# Mutating a nanobody against the Obg domain of Halorhodospira halophila

A binder at this site faced a mixed chemical problem. The target, the Obg domain of the GTPase Obg from Halorhodospira halophila, presented a small hydrophobic patch of valine and phenylalanine among arginines, aspartates and glutamates. Covering such a patch means also accommodating charges of both signs.

Target sequence: MRFVDEVTFVVRAGDGGDGCVHFRREKYVPRGGPDGGDGGRGGSVYLEGDEGLNTLVDYRHDRFFSAESGEAGGGRQCTGRSGVDRILPVPVGTLVMDEGTGEVIGDVTRDGERLLVAAGGRGGLGNLHFKSSTNRAPRQSTEGTAGESRELRLELQLL

Starting nanobody: QVKLQESGGGLVQPGGSLRLSCASSVPISSFQFMGWYRQAPGKQRELVAGIVGSDLAFYADSVKGRFTISRDDAKNTVFLQMNSLTTEDTAVYYCNARIFRGGEAYNYWGQGTQVTVSS

Co-folded model of the target and the binder:
């Protein structure tokens, strides 16, 4: 039975923010220890079942959707803000596949059910994370990781 | 301030080719998406091609196989190679860049470049 409604579109989760290299500025101390904070996590992309929807038409014209990247870490041990997730409503009964691999990611079968389709990136580590007895003022940090990107194929199935 | 500038439009015969360029005032790696839209008279603006990251490209069905999107990060430029043009491709072509921040999608648009396919 053929179909009722089928679309493809691309999603991109947010990248993680970078960790910070930063050093404390303490009163009367000319050199401070490390205090660079971690980057925030990137937001993820989810599909969410919505029993009030019966078509995928909203996805035919605007074919790219993304979640927010996390922010870089800051000084004074400030963790970067994590990115906001992106929630995309779809009809209940939507089958979700990765268009590039052909694999089924999931099937959205209930109202309010969320299906993760692209995971946000991990935040990087600030220089505070690398403090040790042999490296008391580290100048290293790590970058945040890229969020996932996928081309999705959605099929709304009817009886 | 983000500024996008298209170039490369013009008049071409059916079957011909054009190459559009979109130059960005900021690094194009700062966007989550760059792409091309077009709008013919009396029609809604439609996606033509998009590129995400260095190598995930996607196309409208009407142009798949004929158009190729690419990017050059060193030049802060996105390109659209348009081959085998038909009169149905006549439109103003707009460059678009996107970022999702603070729960909102931000769209940046160029001013557009006219492509006219006519014999």
């Amino acid at each position: 039975m053929r179909f009722v409604d089928e679309v493809t579109f691309v999603v991109r989760a947010g990248d993680g923010g970078d960790g910070c290299v930063h050093f404390r500025r303490e009163k009367y101390v000319p050199r401070g220890g490390p205090d660079g904070g971690d980057g925030g996590r990137g937001g993820s992309v989810y599909l969410e079942g919505d029993e009030g929807l019966n078509t995928l038409v909203d996805y035919r014209h605007d074919r790219f959707f993304s979640a927010e990247s996390g922010e870089a870490g800051g000084g004074r041990q400030c963790t970067g803000r994590s990115g906001v997730d992106r929630i995309l409503p779809v009809p209940v009964g939507t089958l979700v596949m990765d268009e590039g691999t052909g694999e089924v990611i999931g099937d959205v079968t209930r109202d309010g059910e969320r299906l993760l389709v692209a995971a946000g990136g991990r935040g990087g580590l600030g220089n505070l994370h690398f403090k040790s007895s042999t490296n008391r003022a580290p100048r290293q940090s790590t970058e945040g990781t890229a969020g996932e990107s996928r081309e999705l194929r959605l099929e709304l199935q009817l009886l | 301030q983000v500024k996008l500038q298209e170039s490369g439009g013009g008049l071409v015969q059916p079957g011909g080719s054009l190459r559009l360029s979109c130059a960005s005032s900021v690094p194009i790696s700062s966007f989550q998406f760059m792409g091309w839209y077009r709008q013919a008279p009396g029609k809604q603006r439609e996606l033509v091609a998009g590129i995400v990251g260095s190598d995930l490209a996607f196309y409208a069905d009407s142009v798949k196989g004929r158009f190729t999107i690419s990017r050059d990060d060193a030049k802060n430029t996105v390109f659209l190679q348009m081959n085998s043009l038909t009169t149905e491709d006549t439109a103003v072509y707009y460059c678009n860049a996107r970022i999702f921040r603070g729960g909102e999608a931000y769209n940046y648009w160029g001013q557009g470049t006219q492509v006219t396919v006519s014999s």

All structures and outcomes here were computed, and real binding may differ. Numbering runs sequentially along each chain, not by an antibody scheme.

At the start, the binder's CDR1 and CDR2 loops covered the target's Val10, Arg12 and Phe64, while framework Leu47 rested against target Arg63. CDR3 reached from target Asp62 to Glu68 and Arg86. Each trial mutated the best design so far, called the reference.

## Glycine 102 to arginine

With glycine 102 changed to arginine, the binder was predicted to be about equivalent to the reference, which stayed in place. This CDR3 residue kept its backbone hydrogen bond to target Glu68 and added a salt bridge with Glu71. Exposed ion pairs often gain little over contact with water, which may explain the result.

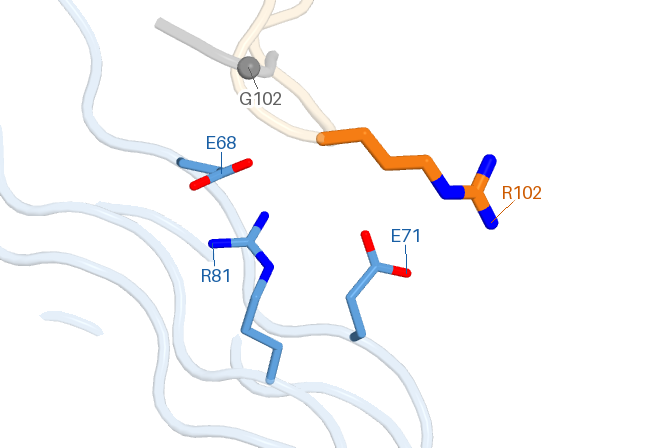
Glycine 102 to arginine near target Glu68, Glu71 and Arg81, with the old residue gray, the new one orange and the target blue. Each close-up shows one of several predicted models, with close polar atoms joined by dashes; only those that persist from model to model count as bonds in the text.

## Phenylalanine 100 to proline

Upon mutation of phenylalanine 100 to proline, the complex was predicted to form far less readily. In CDR3, Phe100 had lain against target Ser66, Ala67, Glu68 and Arg86, whereas the mutant could not be placed reliably. Proline's short reach and constrained backbone probably suited this surface poorly.

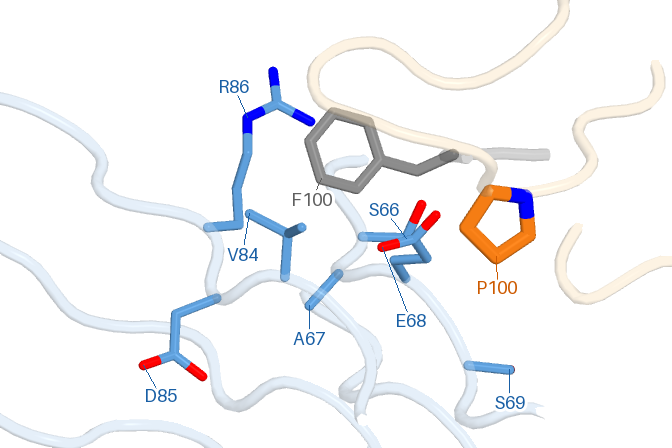
Phenylalanine 100 to proline, beside target Ser66 to Ser69 and Val84 to Arg86.

## Glutamine 32 to asparagine, phenylalanine 33 to leucine

Should the binder carry glutamine 32 to asparagine and phenylalanine 33 to leucine, its affinity was expected to fall sharply. No dependable pose emerged. Both CDR1 residues had touched target Phe64, and Gln32 had also hydrogen-bonded to Ser66 and the Ala67 backbone. The shorter asparagine may have fallen short of those partners, though leucine could share the blame.

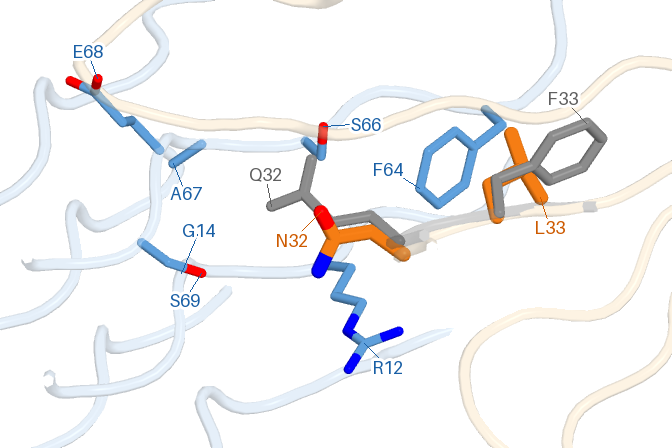
Glutamine 32 to asparagine and phenylalanine 33 to leucine, laid onto the earlier pose near target Arg12, Phe64, Ser66 and Ala67.

## Tyrosine 59 to leucine, phenylalanine 100 to leucine

Changing tyrosine 59 and phenylalanine 100 both to leucine gave a design predicted to be far worse, with an uncertain binding mode. Tyr59 in CDR2 had bonded to target Arg63 through its backbone, as leucine also could in principle. Branched leucine may have fitted the surface at position 100 poorly, but the mutations were not separated.

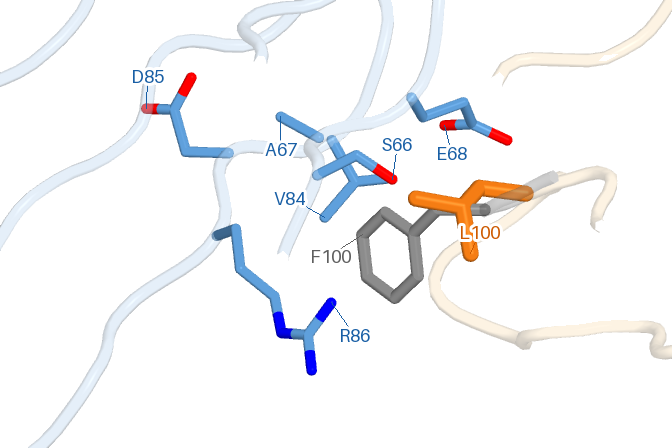
Phenylalanine 100 to leucine, near target Ser66, Ala67, Glu68 and Arg86.

## Phenylalanine 58 to tyrosine, arginine 98 to tyrosine

Upon mutation of phenylalanine 58 and arginine 98 to tyrosines, the modelled complex formed less readily. In CDR2, Tyr58 kept target Val10 but left Arg63 for Glu151 and a hydrogen bond to Ser149. In CDR3, Tyr98 gave up the salt bridge with Asp62 and the hydrogen bond to the Phe64 backbone, instead packing on Phe64 and bonding to Arg86 and the Ser66 backbone.

Elsewhere, binder Gln32 lost target Arg12 and binder Val52 lost Val10. The new hydrogen bonds apparently did not repay the disruption.

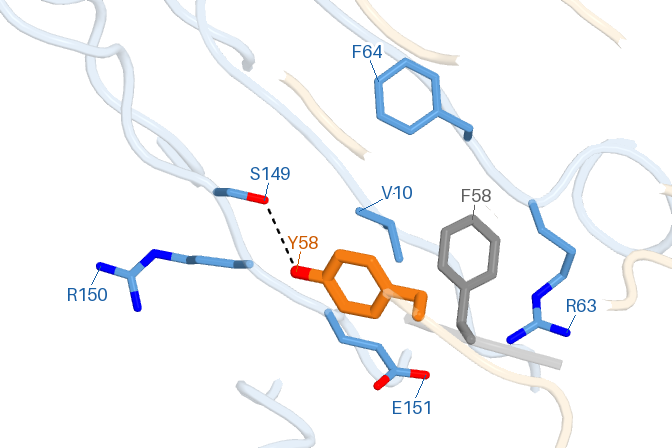
Phenylalanine 58 to tyrosine, among target Val10, Arg63, Ser149 and Glu151.

## Phenylalanine 100 to methionine, alanine 105 to aspartate

With phenylalanine 100 changed to methionine and alanine 105 to aspartate, predicted affinity rose, and this design became the reference. Flexible Met100 covered the same target residues as the ring had. Ala105 in CDR3 had made no lasting contact, but Asp105 formed a salt bridge with target Arg86. Either the packing or the added charge could have helped.

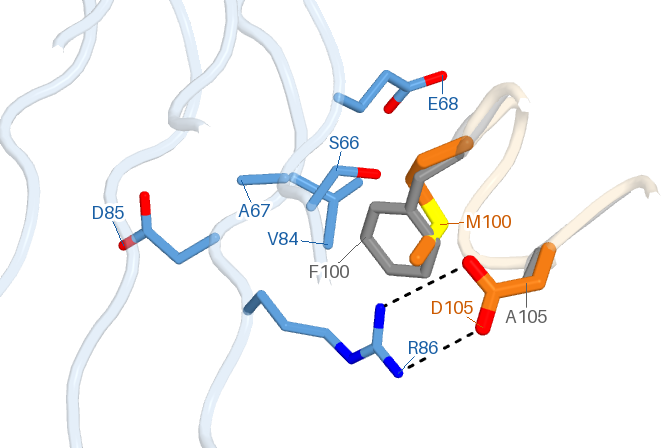
Phenylalanine 100 to methionine and alanine 105 to aspartate, near target Ser66, Ala67, Glu68 and Arg86.

## Glycine 103 to asparagine

The glycine 103 to asparagine mutant was predicted to be better than the reference and replaced it. This CDR3 position merely traded a glancing contact with target Glu68 for one with Val84, while binder Asp105 came near the like-charged target Asp62. These contacts did not explain the gain, although replacing glycine may have steadied the loop.

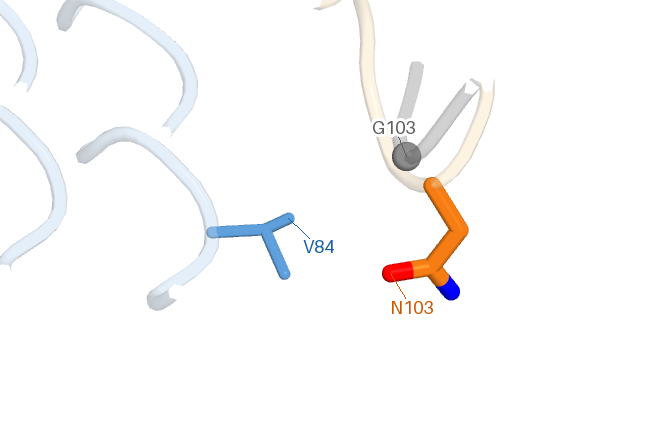
Glycine 103 to asparagine, beside target Val84.

## Phenylalanine 33 to histidine, glycine 102 to asparagine

Upon mutation of phenylalanine 33 to histidine and glycine 102 to asparagine, the complex was predicted to form about as readily, leaving the reference unchanged. His33 still packed against target Phe64, and Asn102 retained the backbone bond to Glu68. Both contacts seemed to tolerate a more polar residue.

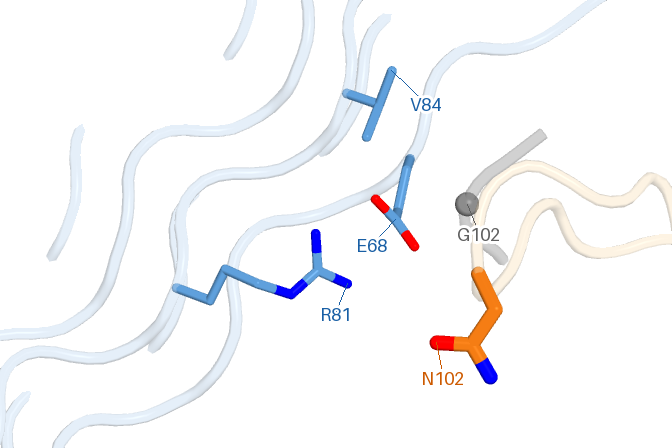
Glycine 102 to asparagine, near target Glu68, Arg81 and Val84.

## Glycine 53 to alanine, arginine 101 to tyrosine

Should the binder carry glycine 53 to alanine and arginine 101 to tyrosine, its affinity was expected to fall. Position 53 in CDR2 lost a faint contact with target Arg12, while position 101 in CDR3 only brushed Glu68 before and after. Such small changes left the loss unexplained. Altered loop shape or removal of a positive charge near Glu68 were possible causes.

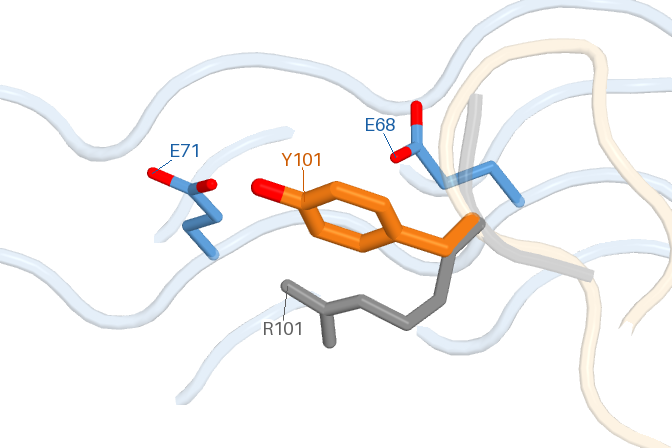
Arginine 101 to tyrosine, near target Glu68 and Glu71.

## Methionine 100 to tyrosine, glycine 102 to alanine

Methionine 100 to tyrosine with glycine 102 to alanine was computed to be roughly equivalent to the reference and was not adopted. Tyr100 covered the same surface as methionine, and Ala102 kept the backbone bond to target Glu68. Binder Asp105 moved away from target Asp62 and paired with Arg86 again. That this brought no net gain cautioned against crediting the salt bridge for the earlier improvement.

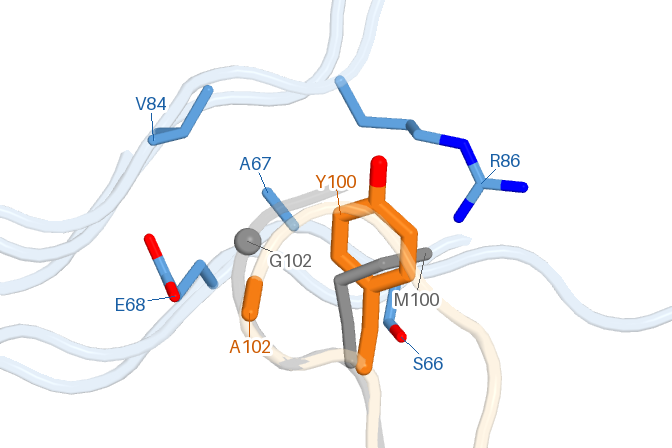
Methionine 100 to tyrosine and glycine 102 to alanine, near target Ser66, Ala67, Glu68 and Arg86.

## Glutamine 32 to glutamate, methionine 100 to tryptophan

Upon mutation of glutamine 32 to glutamate and methionine 100 to tryptophan, the complex was predicted to form far less readily, and no convincing pose was found. Glutamate lacks the amide donor that probably served the Ala67 backbone of the target, and it would bring a charge against Phe64. Tryptophan may have been too bulky between Ser66 and Arg86. Either could have sufficed.

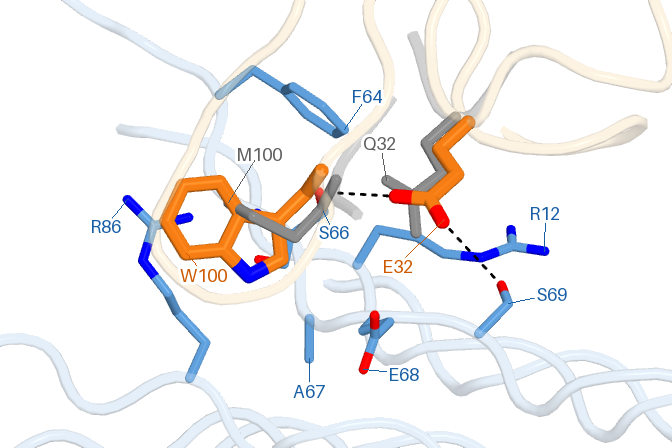
Glutamine 32 to glutamate and methionine 100 to tryptophan, near target Arg12, Phe64, Ser66, Ala67 and Arg86.

## Phenylalanine 58 to tyrosine, glycine 102 to serine

With phenylalanine 58 changed to tyrosine and glycine 102 to serine, expected affinity dropped steeply. Tyr58 stayed on target Val10 and Arg63 and also reached Glu151, while Ser102 preserved the backbone bond to Glu68. Since position 102 had accepted other side chains, suspicion fell on the tyrosine.

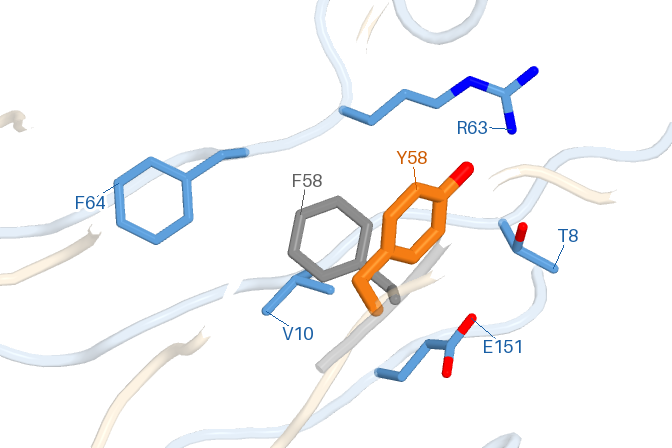
Phenylalanine 58 to tyrosine, among target Thr8, Val10, Arg63, Phe64 and Glu151.

## Phenylalanine 58 to tyrosine

On its own, phenylalanine 58 to tyrosine was predicted to be far worse than the reference. The ring still lay against target Val10 and Arg63, and even gained a hydrogen bond to Arg63. The added hydroxyl was thus enough to cause a large loss. Its surroundings differed in each Tyr58 variant, suggesting that it found no position worth the cost of shedding water.

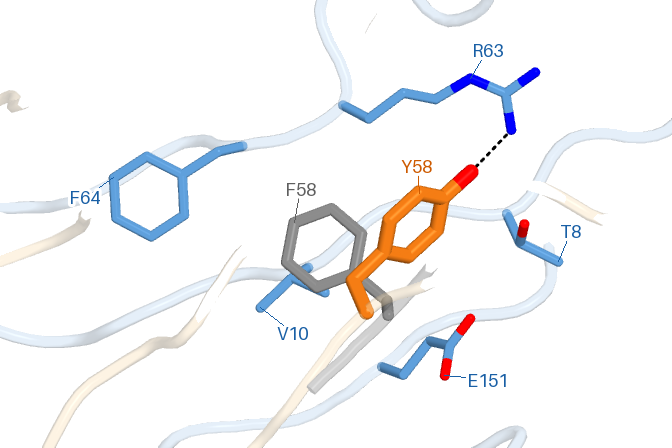
Phenylalanine 58 to tyrosine, with target Val10, Arg63 and Glu151 nearby.

## Phenylalanine 33 to methionine, asparagine 107 to lysine

Upon mutation of phenylalanine 33 to methionine and asparagine 107 to lysine, the modelled complex formed more readily, and this design became the reference. Met33 maintained the packing on target Phe64. Asn107 in CDR3 had lacked a stable partner, whereas Lys107 formed a salt bridge with target Asp62. Lysine may have eased the repulsion between that aspartate and binder Asp105, though methionine could also have contributed.

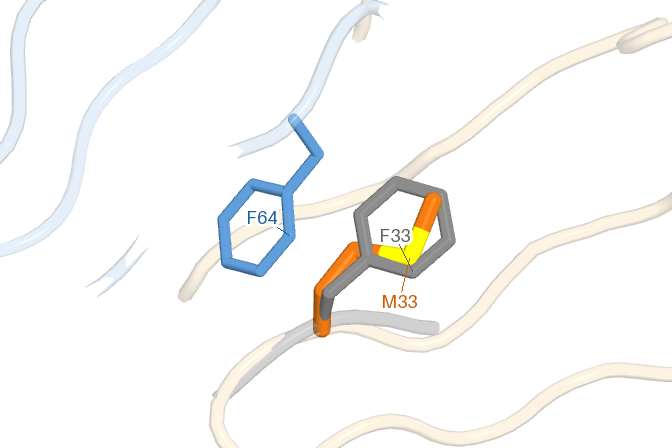
Phenylalanine 33 to methionine, beside target Phe64.

## Glutamine 32 to glycine, valine 52 to alanine

Should the binder carry glutamine 32 to glycine and valine 52 to alanine, its affinity was expected to decline. Gly32 retained only the backbone bond to target Arg12. In CDR2, Val52 had packed against Val10, Arg12 and Phe64, but alanine reached just Phe64. Binder Phe58 gained contact with Phe64, apparently too little to make up for the two truncations.

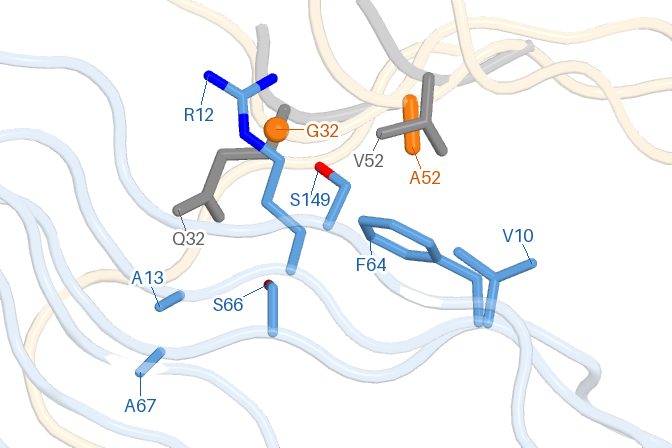
Glutamine 32 to glycine and valine 52 to alanine, near target Val10, Arg12, Phe64 and Ser66.

## Valine 52 to threonine, glycine 102 to arginine

Valine 52 to threonine with glycine 102 to arginine was predicted to be worse than the reference. Threonine, similar in shape but polar, only grazed valine's former partners and Ser149, and binder Phe58 shifted from target Arg63 to Phe64. Arg102 kept its backbone bond but approached the like-charged target Arg81. Arginine had been neutral earlier, which pointed to threonine without excluding this repulsion.

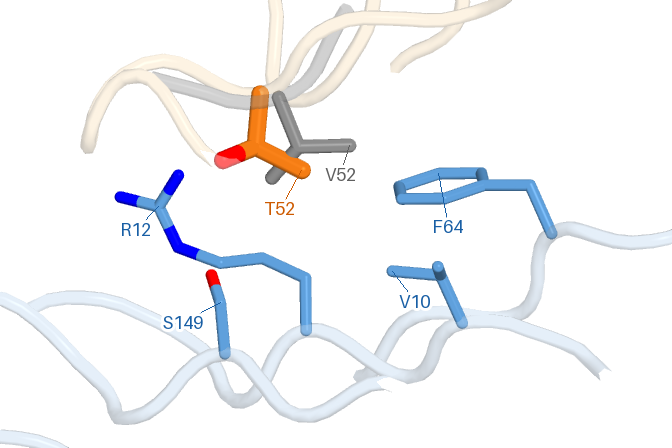
Valine 52 to threonine, among target Val10, Arg12, Phe64 and Ser149.

## What the target asked of a binder

The best design carried Met33, Met100, Asn103, Asp105 and Lys107. It was predicted to be far better than the start, with a confidently modelled interface.

Final nanobody: QVKLQESGGGLVQPGGSLRLSCASSVPISSFQMMGWYRQAPGKQRELVAGIVGSDLAFYADSVKGRFTISRDDAKNTVFLQMNSLTTEDTAVYYCNARIMRGNEDYKYWGQGTQVTVSS

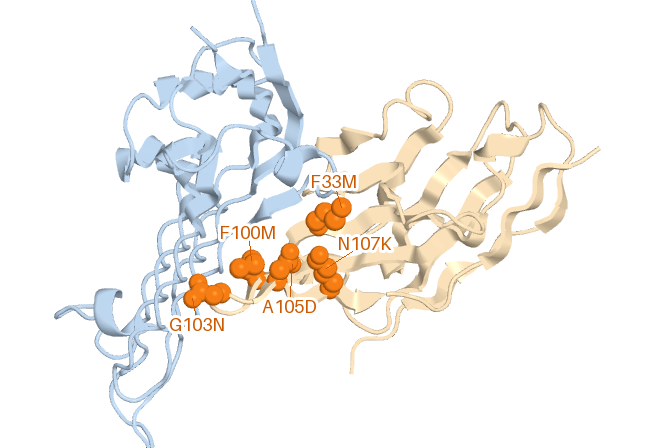
The final complex, with the target pale blue, the binder pale orange and side chains that differ from the start as orange spheres.

The predictions favored a nonpolar center, with binder Val52 and Phe58 over target Val10, supported by the untested Leu47 and Leu56. They favored keeping Gln32, whose amide reached target Ser66 and Ala67, although it was never mutated alone. Position 33 accepted phenylalanine, histidine or methionine against Phe64, and position 100 accepted phenylalanine, methionine or tyrosine between Ser66 and Arg86.

At the edge, the preferred design placed binder Arg98 and Lys107 against target Asp62 and had asparagine at 103. Asp105 remained of uncertain value, ending near Asp62 without a steady bridge to Arg86. Position 102 bonded through its backbone and tolerated several side chains.

The clearest things to avoid were tyrosine at 58 and proline at 100. Paired mutations also counted against a shorter or acidic residue at 32, a smaller or polar one at 52, and leucine or tryptophan at 100. An added hydrogen bond or salt bridge did not by itself ensure better predicted binding.